# Reshaping an antibody against a heavy-metal-associated domain

The target is a heavy-metal-associated domain-containing protein from *Paracholeplasma*.

Target sequence: MKVLVVRLSGLHCGSCLNTIERLSKDAGALKVDINMHTMIGKFYYDEMDENVVIETIENHGYHAEKLTTYDEGEA

Starting antibody Fv, with heavy (H:) and light (L:) chains each numbered sequentially: VH: EVQLVESGGGLVRPGRSLRLSCTVSGFKIKFRDMSWVRQAPGKGLEWISFIRLKRDGSTKEYAASVKGRFTISRDDSKNIAYLQMNSLKTEDTAVYYCTRPLPFAPPGGHFKSFDVWGQGTTVTVSS VL: DIQMTQSPSSLSASVGDRVTITCRTSQDIDSRLAWYQQKPGKAPKLLIFDASRLQTGVPSRFSGSGSGTVFTLTISSLQPEDFAAYYCQQEYSDPATFGQGTRLEIK

The two are predicted to dock like this:
Amino acid sequence: MKVLVVRLSGLHCGSCLNTIERLSKDAGALKVDINMHTMIGKFYYDEMDENVVIETIENHGYHAEKLTTYDEGEA
Amino acid sequence: EVQLVESGGGLVRPGRSLRLSCTVSGFKIKFRDMSWVRQAPGKGLEWISFIRLKRDGSTKEYAASVKGRFTISRDDSKNIAYLQMNSLKTEDTAVYYCTRPLPFAPPGGHFKSFDVWGQGTTVTVSS
Amino acid sequence: DIQMTQSPSSLSASVGDRVTITCRTSQDIDSRLAWYQQKPGKAPKLLIFDASRLQTGVPSRFSGSGSGTVFTLTISSLQPEDFAAYYCQQEYSDPATFGQGTRLEIK
Repeated sequence: MKVLVVRLSGLHCGSCLNTIERLSKDAGALKVDINMHTMIGKFYYDEMDENVVIETIENHGYHAEKLTTYDEGEA
Repeated sequence: EVQLVESGGGLVRPGRSLRLSCTVSGFKIKFRDMSWVRQAPGKGLEWISFIRLKRDGSTKEYAASVKGRFTISRDDSKNIAYLQMNSLKTEDTAVYYCTRPLPFAPPGGHFKSFDVWGQGTTVTVSS
Repeated sequence: DIQMTQSPSSLSASVGDRVTITCRTSQDIDSRLAWYQQKPGKAPKLLIFDASRLQTGVPSRFSGSGSGTVFTLTISSLQPEDFAAYYCQQEYSDPATFGQGTRLEIK
């Protein structure tokens, strides 16, 4: 399982988190954790194109900057 | 960098067949919808075919002008999309562009605006 | 099919001018409209999607507006590289359809 770590901005409403989670799951994410204090999103996936997630988020008016990707729950 | 490169165009007589290939680099087509758009000489743009990514069932759509004659397909392992063109007519003469639709729209919808285009391959159908 | 009509069909303008191109649709398409630029011998390039969203890498002098049946593309200060053909496209329903194009020429 891989974890894409992204800095998010433009999240000014309560529904923004639900929107980003829905868009990310549509793109292939299995789980999404967004910390509203740091504005860091973690996108958990098995097989997914990270650029599709970022592009989809930005196409809906948010900003998404990839910071890193790491493996979790190792194989 | 993202690149789409079309090949397989040429001069053929009416009634013949051609297969166009779209070789993709810079992204994996397995995660994207793919499409073809054509432009007749001196004319505007015409969308002709669309294929969804495998996760969405690889469903195919065609413009009425080509339905039953053209077949879109994808080979995700080779990162290539194809357009099989059968029973070609003189009105099929055009530059054929491989295109990439924008990702994901709201449920039930797909974007059909295209953020990446190849440079095109020319098909001339002439007796 | 949704009919797309652009106006004007051609336009002459000078560097620095503000230019507006209009796209009218035969039915309400909400905001589901895109604009493309095409230079001679080149593939089209996406400028605007969803009526007003600027594609990455497109200069901010380009803007789009409208909803329903009337949409506009505006170039606030023409640059030499902006002389091209422009096409609108609806993505509201199948089949996706394009306007007939507007040719923007240097005066």

All structures and binding effects described here are computed by a prediction model, and none has been measured at the bench.

## 1. What does H:D33S + H:R55K + H:P107E do?

It comes out ahead in the prediction and becomes the parent. The starting antibody has no reliable placement on the target, whereas this design does. H:K55 in CDR-H2 grazes the target's K25 and D26, H:E107 in CDR-H3 grazes R22, and H:S33 in CDR-H1 makes no lasting contact. Pairing opposite charges may help, but no single swap can take the credit.

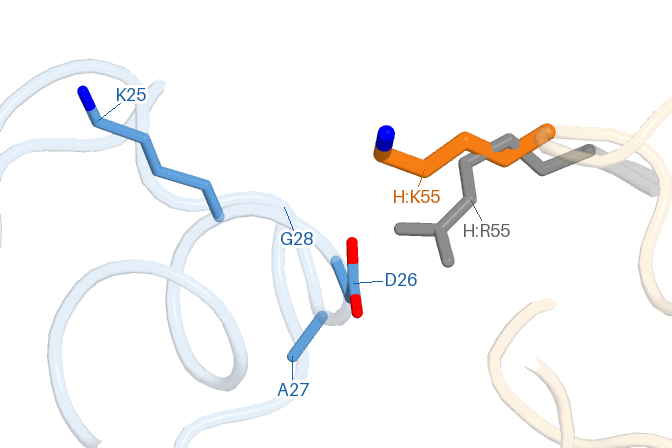
H:R55K beside target K25, D26, A27 and G28, with the old side chain gray, the new one orange and the target residues blue. The close-ups each come from a single predicted structure, whose polar contacts are dashed; a bond that most other predictions lack is treated as absent in the text.

## 2. How does H:R32G + H:K55R + H:L102R fare?

Computed binding goes down sharply, and the pose becomes uncertain. Glycine removes the salt bridge from H:R32 in CDR-H1 to target E55. That loss is a plausible cause, since H:K55 and the CDR-H3 residue H:L102 only brush the target, though the new arginines may also interfere.

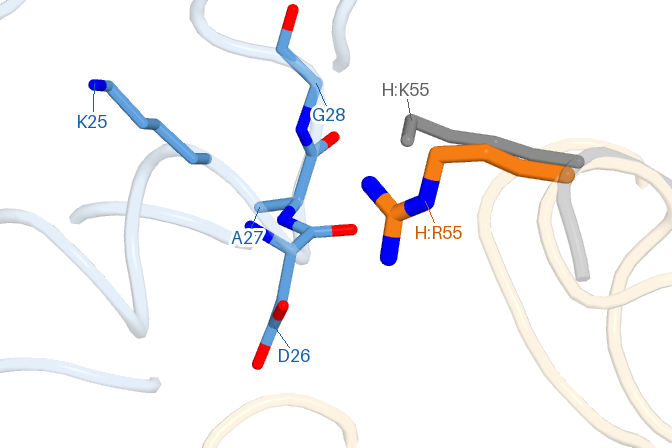
H:K55R overlaid on the parent's pose, near target K25 through G28.

## 3. What happens with H:P101D?

Predicted affinity is much higher, and this is the new parent. Neither residue at this CDR-H3 position holds a contact with the target, but the neighbors shift. H:F104 leaves target D26 and A27 for N59 and H60, H:P103 gains a backbone hydrogen bond to N59, and H:P106 loses one to R22. Removing a rigid proline may let the loop settle into a better fit.

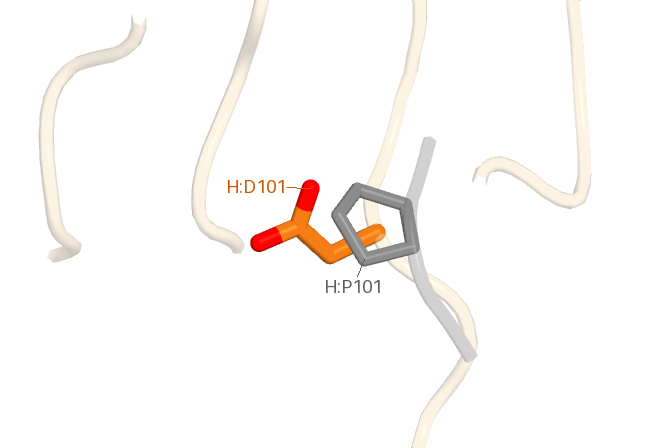
H:P101D, with no target residue close enough to draw.

## 4. Where does H:L53N + H:K112A land?

It scores above the parent, and both swaps carry forward. Neither position, in CDR-H2 and CDR-H3 respectively, steadily touches the target before or after. H:E107 loses its packing against target R22, although a salt bridge links them in the new design. These contacts don't explain the gain.

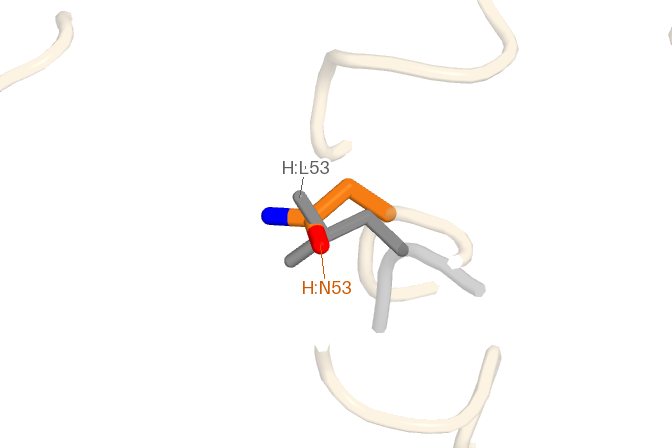
H:L53N, with no target residue within drawing range.

## 5. What is the effect of H:E107Q?

Computed binding is essentially unchanged, so the parent keeps glutamate. The salt bridge to target R22 gives way to glutamine resting against the same arginine. Glutamine is neutral but similar in length, which suggests the negative charge is dispensable here.

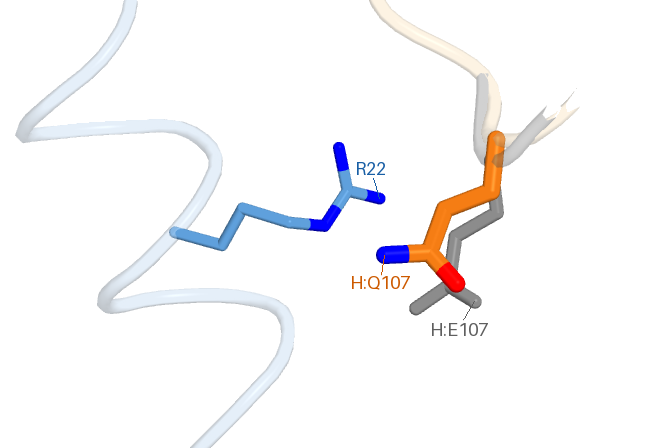
H:E107Q next to target R22.

## 6. And H:E107Y?

This design is a far poorer predicted binder. The salt bridge to target R22 goes, and the antibody can no longer be placed reliably. Since glutamine is tolerated, tyrosine's bulky ring is a likelier problem than the missing charge.

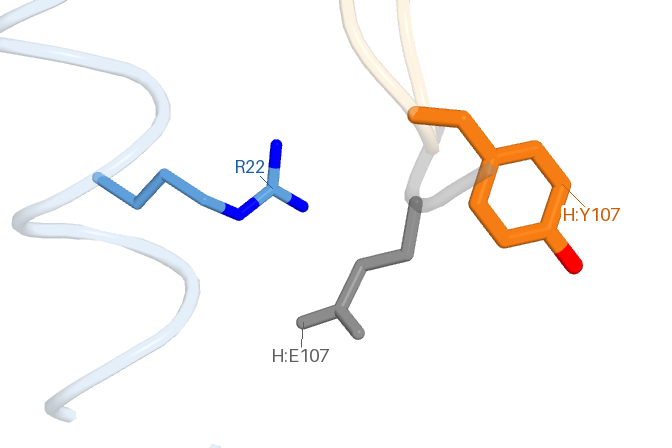
H:E107Y alongside target R22.

## 7. What does H:P103T change?

It falls far behind in the prediction, with no dependable pose. In the parent, this CDR-H3 proline lies against target E55 and T56 while its backbone hydrogen-bonds to N59. Threonine lacks the ring, which probably both fits that helix surface and holds the backbone in position.

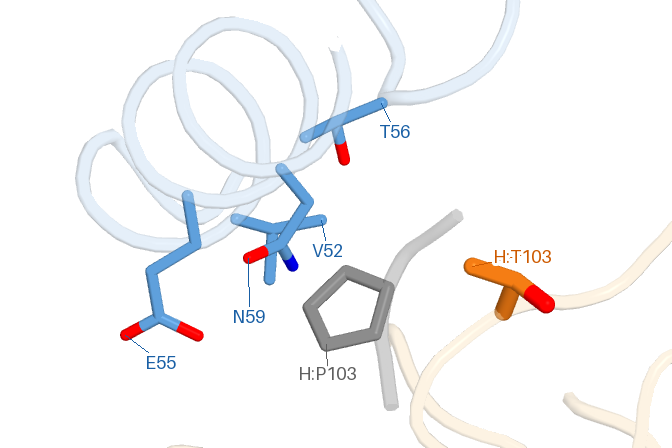
H:P103T laid onto the parent's pose, with target V52, E55, T56 and N59.

## 8. How about H:K55E + H:A105H?

Predicted affinity is much lower, and the docking is unclear. The parent's H:K55 hydrogen-bonds to the backbone of target D26 and leans on A27 and G28, and glutamate cannot donate that bond. H:A105 in CDR-H3 tucks against D26 and makes backbone hydrogen bonds to R22 and H60, a close approach that histidine may crowd. Either swap could be responsible.

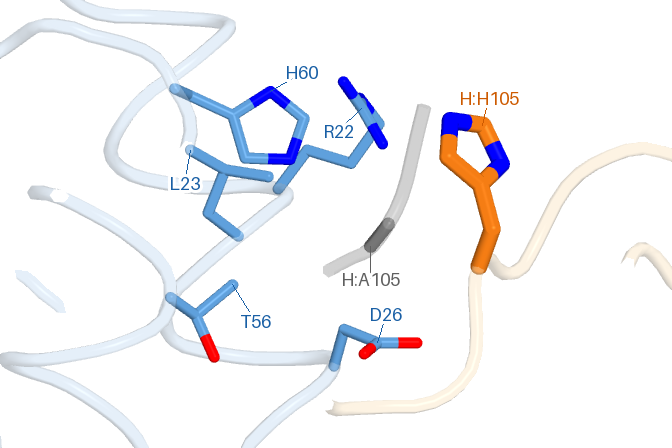
H:A105H overlaid on the parent's pose, among target R22, L23, D26, T56 and H60.

## 9. What comes of H:R32Y?

The design scores far below the parent and has no trustworthy pose. H:R32 does two jobs, resting on target V52 and forming a salt bridge with E55. Tyrosine could offer a packing surface but has no positive charge, so the ion pair probably matters.

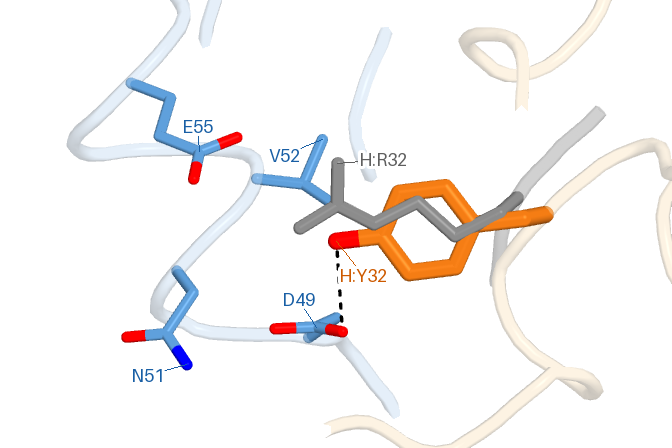
H:R32Y near target D49, N51, V52 and E55.

## 10. How does H:F31Y + H:R100Q + L:F49Y compare?

Computed binding drops steeply, leaving the placement in doubt. In the parent, H:F31 in CDR-H1 lies across target E47, M48 and D49, H:R100 in CDR-H3 forms a salt bridge with E55, and the framework residue L:F49 touches N59. The swaps add a hydroxyl to each ring and remove a charge, and their effects can't be separated.

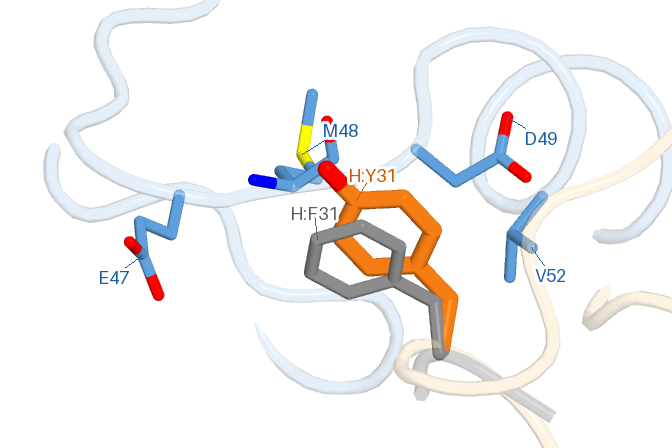
H:F31Y superimposed on the parent's pose, by target E47, M48, D49 and V52.

## 11. What about H:K30I + H:P103G?

It comes out far behind in the prediction, without a settled pose. Isoleucine cannot keep the salt bridge from H:K30 in CDR-H1 to target E47. Glycine removes the proline surface that meets E55 and T56, and probably loosens the loop. Design 7 makes the proline a suspect, but the lysine's share is unknown.

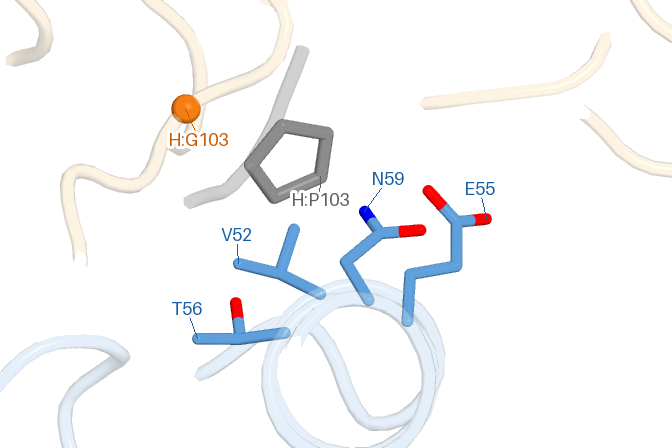
H:P103G placed on the parent's pose, facing target V52, E55, T56 and N59.

## 12. What does H:F31N do?

Predicted affinity is far lower, and no clear binding mode emerges. Asparagine is small and polar, so it probably cannot replace the broad face that phenylalanine presents to the target's E47–D49 loop.

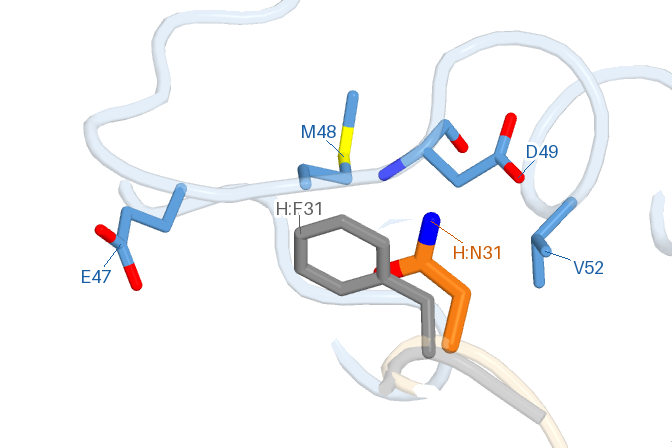
H:F31N overlaid on the parent's pose, with target E47, M48, D49 and V52.

## 13. Where does H:F31G + H:F104L end up?

It scores far below the parent, and its position on the target is unresolved. Glycine removes the ring covering target E47, M48 and D49, while leucine replaces the one against N59 and H60. Both patches probably lose packing, though this pair can't show which matters more.

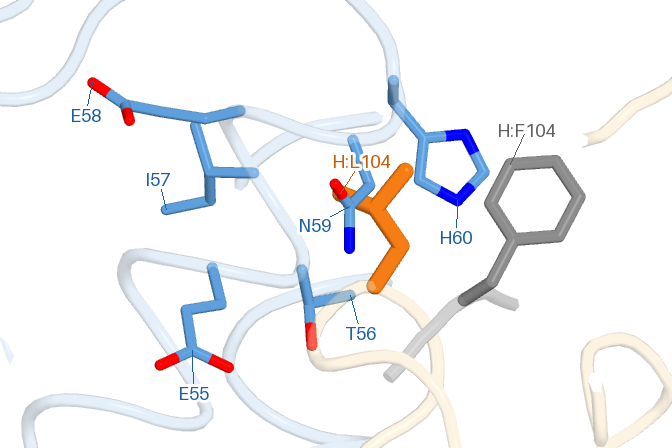
H:F104L laid onto the parent's pose, along target E55 through H60.

## 14. What happens with H:F31R?

Computed binding goes down heavily, with no convincing pose. Arginine might seem a natural partner for the target's acidic E47 and D49. But phenylalanine's contact with them and M48 is one of packing, and a flexible charged chain is apparently no substitute.

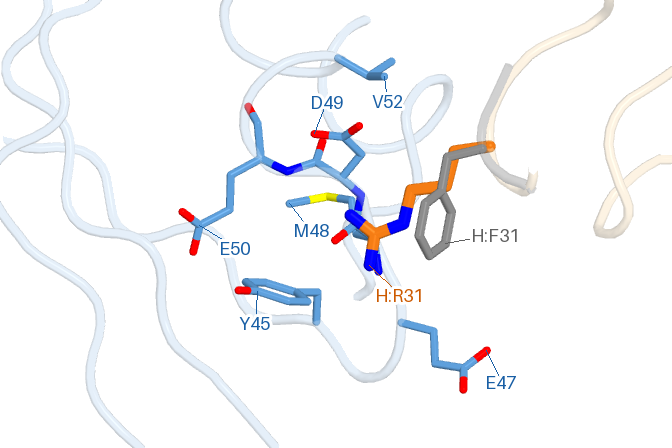
H:F31R superimposed on the parent's pose, near target Y45, E47 through E50, and V52.

## 15. How does H:F31L fare?

It is a much poorer predicted binder, and its pose is unreliable. Leucine keeps a hydrophobic side chain where phenylalanine meets target E47, M48 and D49, but it is smaller and branched. Taken with asparagine and arginine, this suggests the site depends on the ring's size and flat shape.

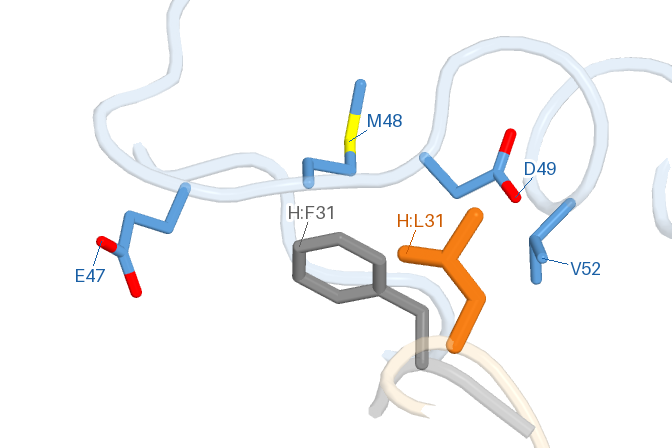
H:F31L placed on the parent's pose, beside target E47, M48, D49 and V52.

## 16. What follows from H:E107T?

Predicted affinity is much lower, though the antibody still docks. A hydrogen bond to target R22 replaces the salt bridge, and L:R53 gains a hydrogen bond to N59's backbone and contact with H60. The contacts alone don't explain so large a drop. Across glutamate, glutamine, tyrosine and threonine, the position seems to prefer a long, slender polar side chain.

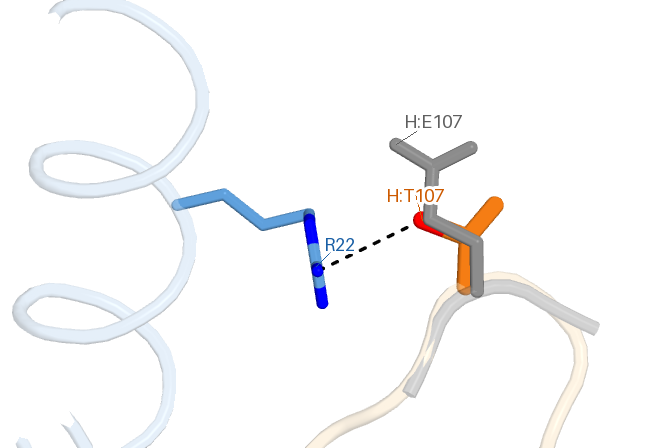
H:E107T beside target R22.

## 17. What is the result of H:F27E + H:K55Q + H:D115R?

The design lands far behind in the prediction and loses its defined pose. H:F27 in CDR-H1 has no stable target contact but may support its loop, and H:K55 engages target D26 through G28. H:D115 in CDR-H3 sits near the like-charged target E55, so arginine looks attractive there. Any benefit is hidden in this combination, and the reversal could itself do harm.

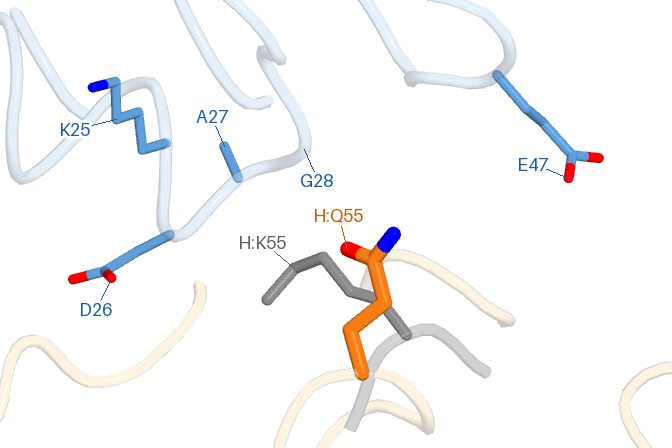
H:K55Q with target K25 through G28 and E47.

## 18. How does H:R100K + H:F104L + H:P106L turn out?

It scores far below the parent, with an uncertain placement. All three swaps lie in CDR-H3. Lysine keeps the charge that pairs with target E55 but changes its geometry, H:F104L removes the ring against N59 and H60, and H:P106L replaces a proline that skims R22 and H60. Altered packing, ion pairing or loop shape could each contribute.

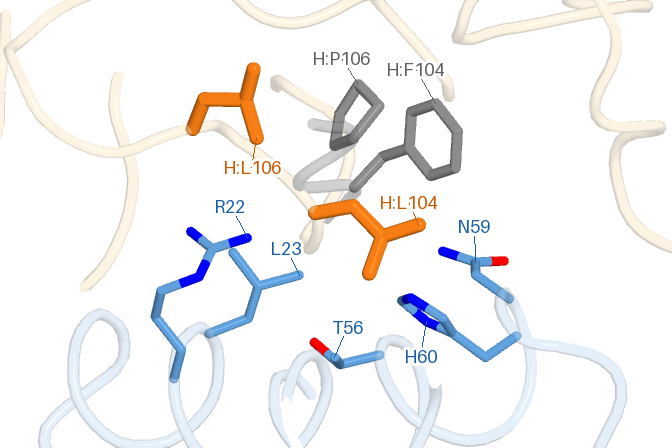
H:F104L + H:P106L among target R22, L23, T56, N59 and H60.

## What this target wants from a binder

The best overall is design 4, carrying H:D33S + H:L53N + H:R55K + H:P101D + H:P107E + H:K112A. It is a far better predicted binder than the start, with a moderately confident modelled interface.

Final sequence: VH: EVQLVESGGGLVRPGRSLRLSCTVSGFKIKFRSMSWVRQAPGKGLEWISFIRNKKDGSTKEYAASVKGRFTISRDDSKNIAYLQMNSLKTEDTAVYYCTRDLPFAPEGGHFASFDVWGQGTTVTVSS VL: DIQMTQSPSSLSASVGDRVTITCRTSQDIDSRLAWYQQKPGKAPKLLIFDASRLQTGVPSRFSGSGSGTVFTLTISSLQPEDFAAYYCQQEYSDPATFGQGTRLEIK

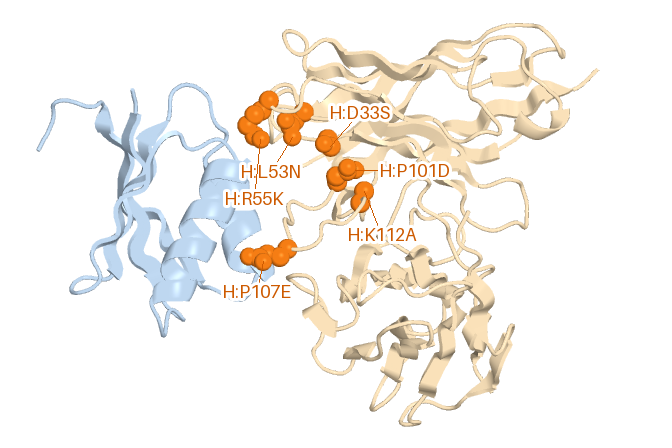
The whole final complex, with the target pale blue, the binder pale orange and side chains that differ from the start as orange spheres.

The predictions favor positive side chains facing the target's acids: H:R32 and H:R100 at E55, and H:K30 at E47. They also favor phenylalanine at H:31 on the E47–D49 loop and at H:104 against N59 and H60. H:K55 donates a hydrogen bond to D26's backbone, and L:F49 rests on N59. Of these, only H:F31 and H:R32 are backed by single swaps.

In CDR-H3, the predictions favor a loop that brings its backbone close to the target, with proline at H:103 and a small alanine at H:105. At H:107, either glutamate or glutamine suits target R22. The clearest computed gain comes from H:P101D, which makes no steady contact itself, so positions that shape the loop deserve attention too.

The predictions argue against asparagine, arginine or leucine at H:31, tyrosine at H:32, threonine at H:103, and tyrosine or threonine at H:107. Once a pose is established, they also discourage swapping several contact residues together, which sharply lowers computed binding every time it is tried here.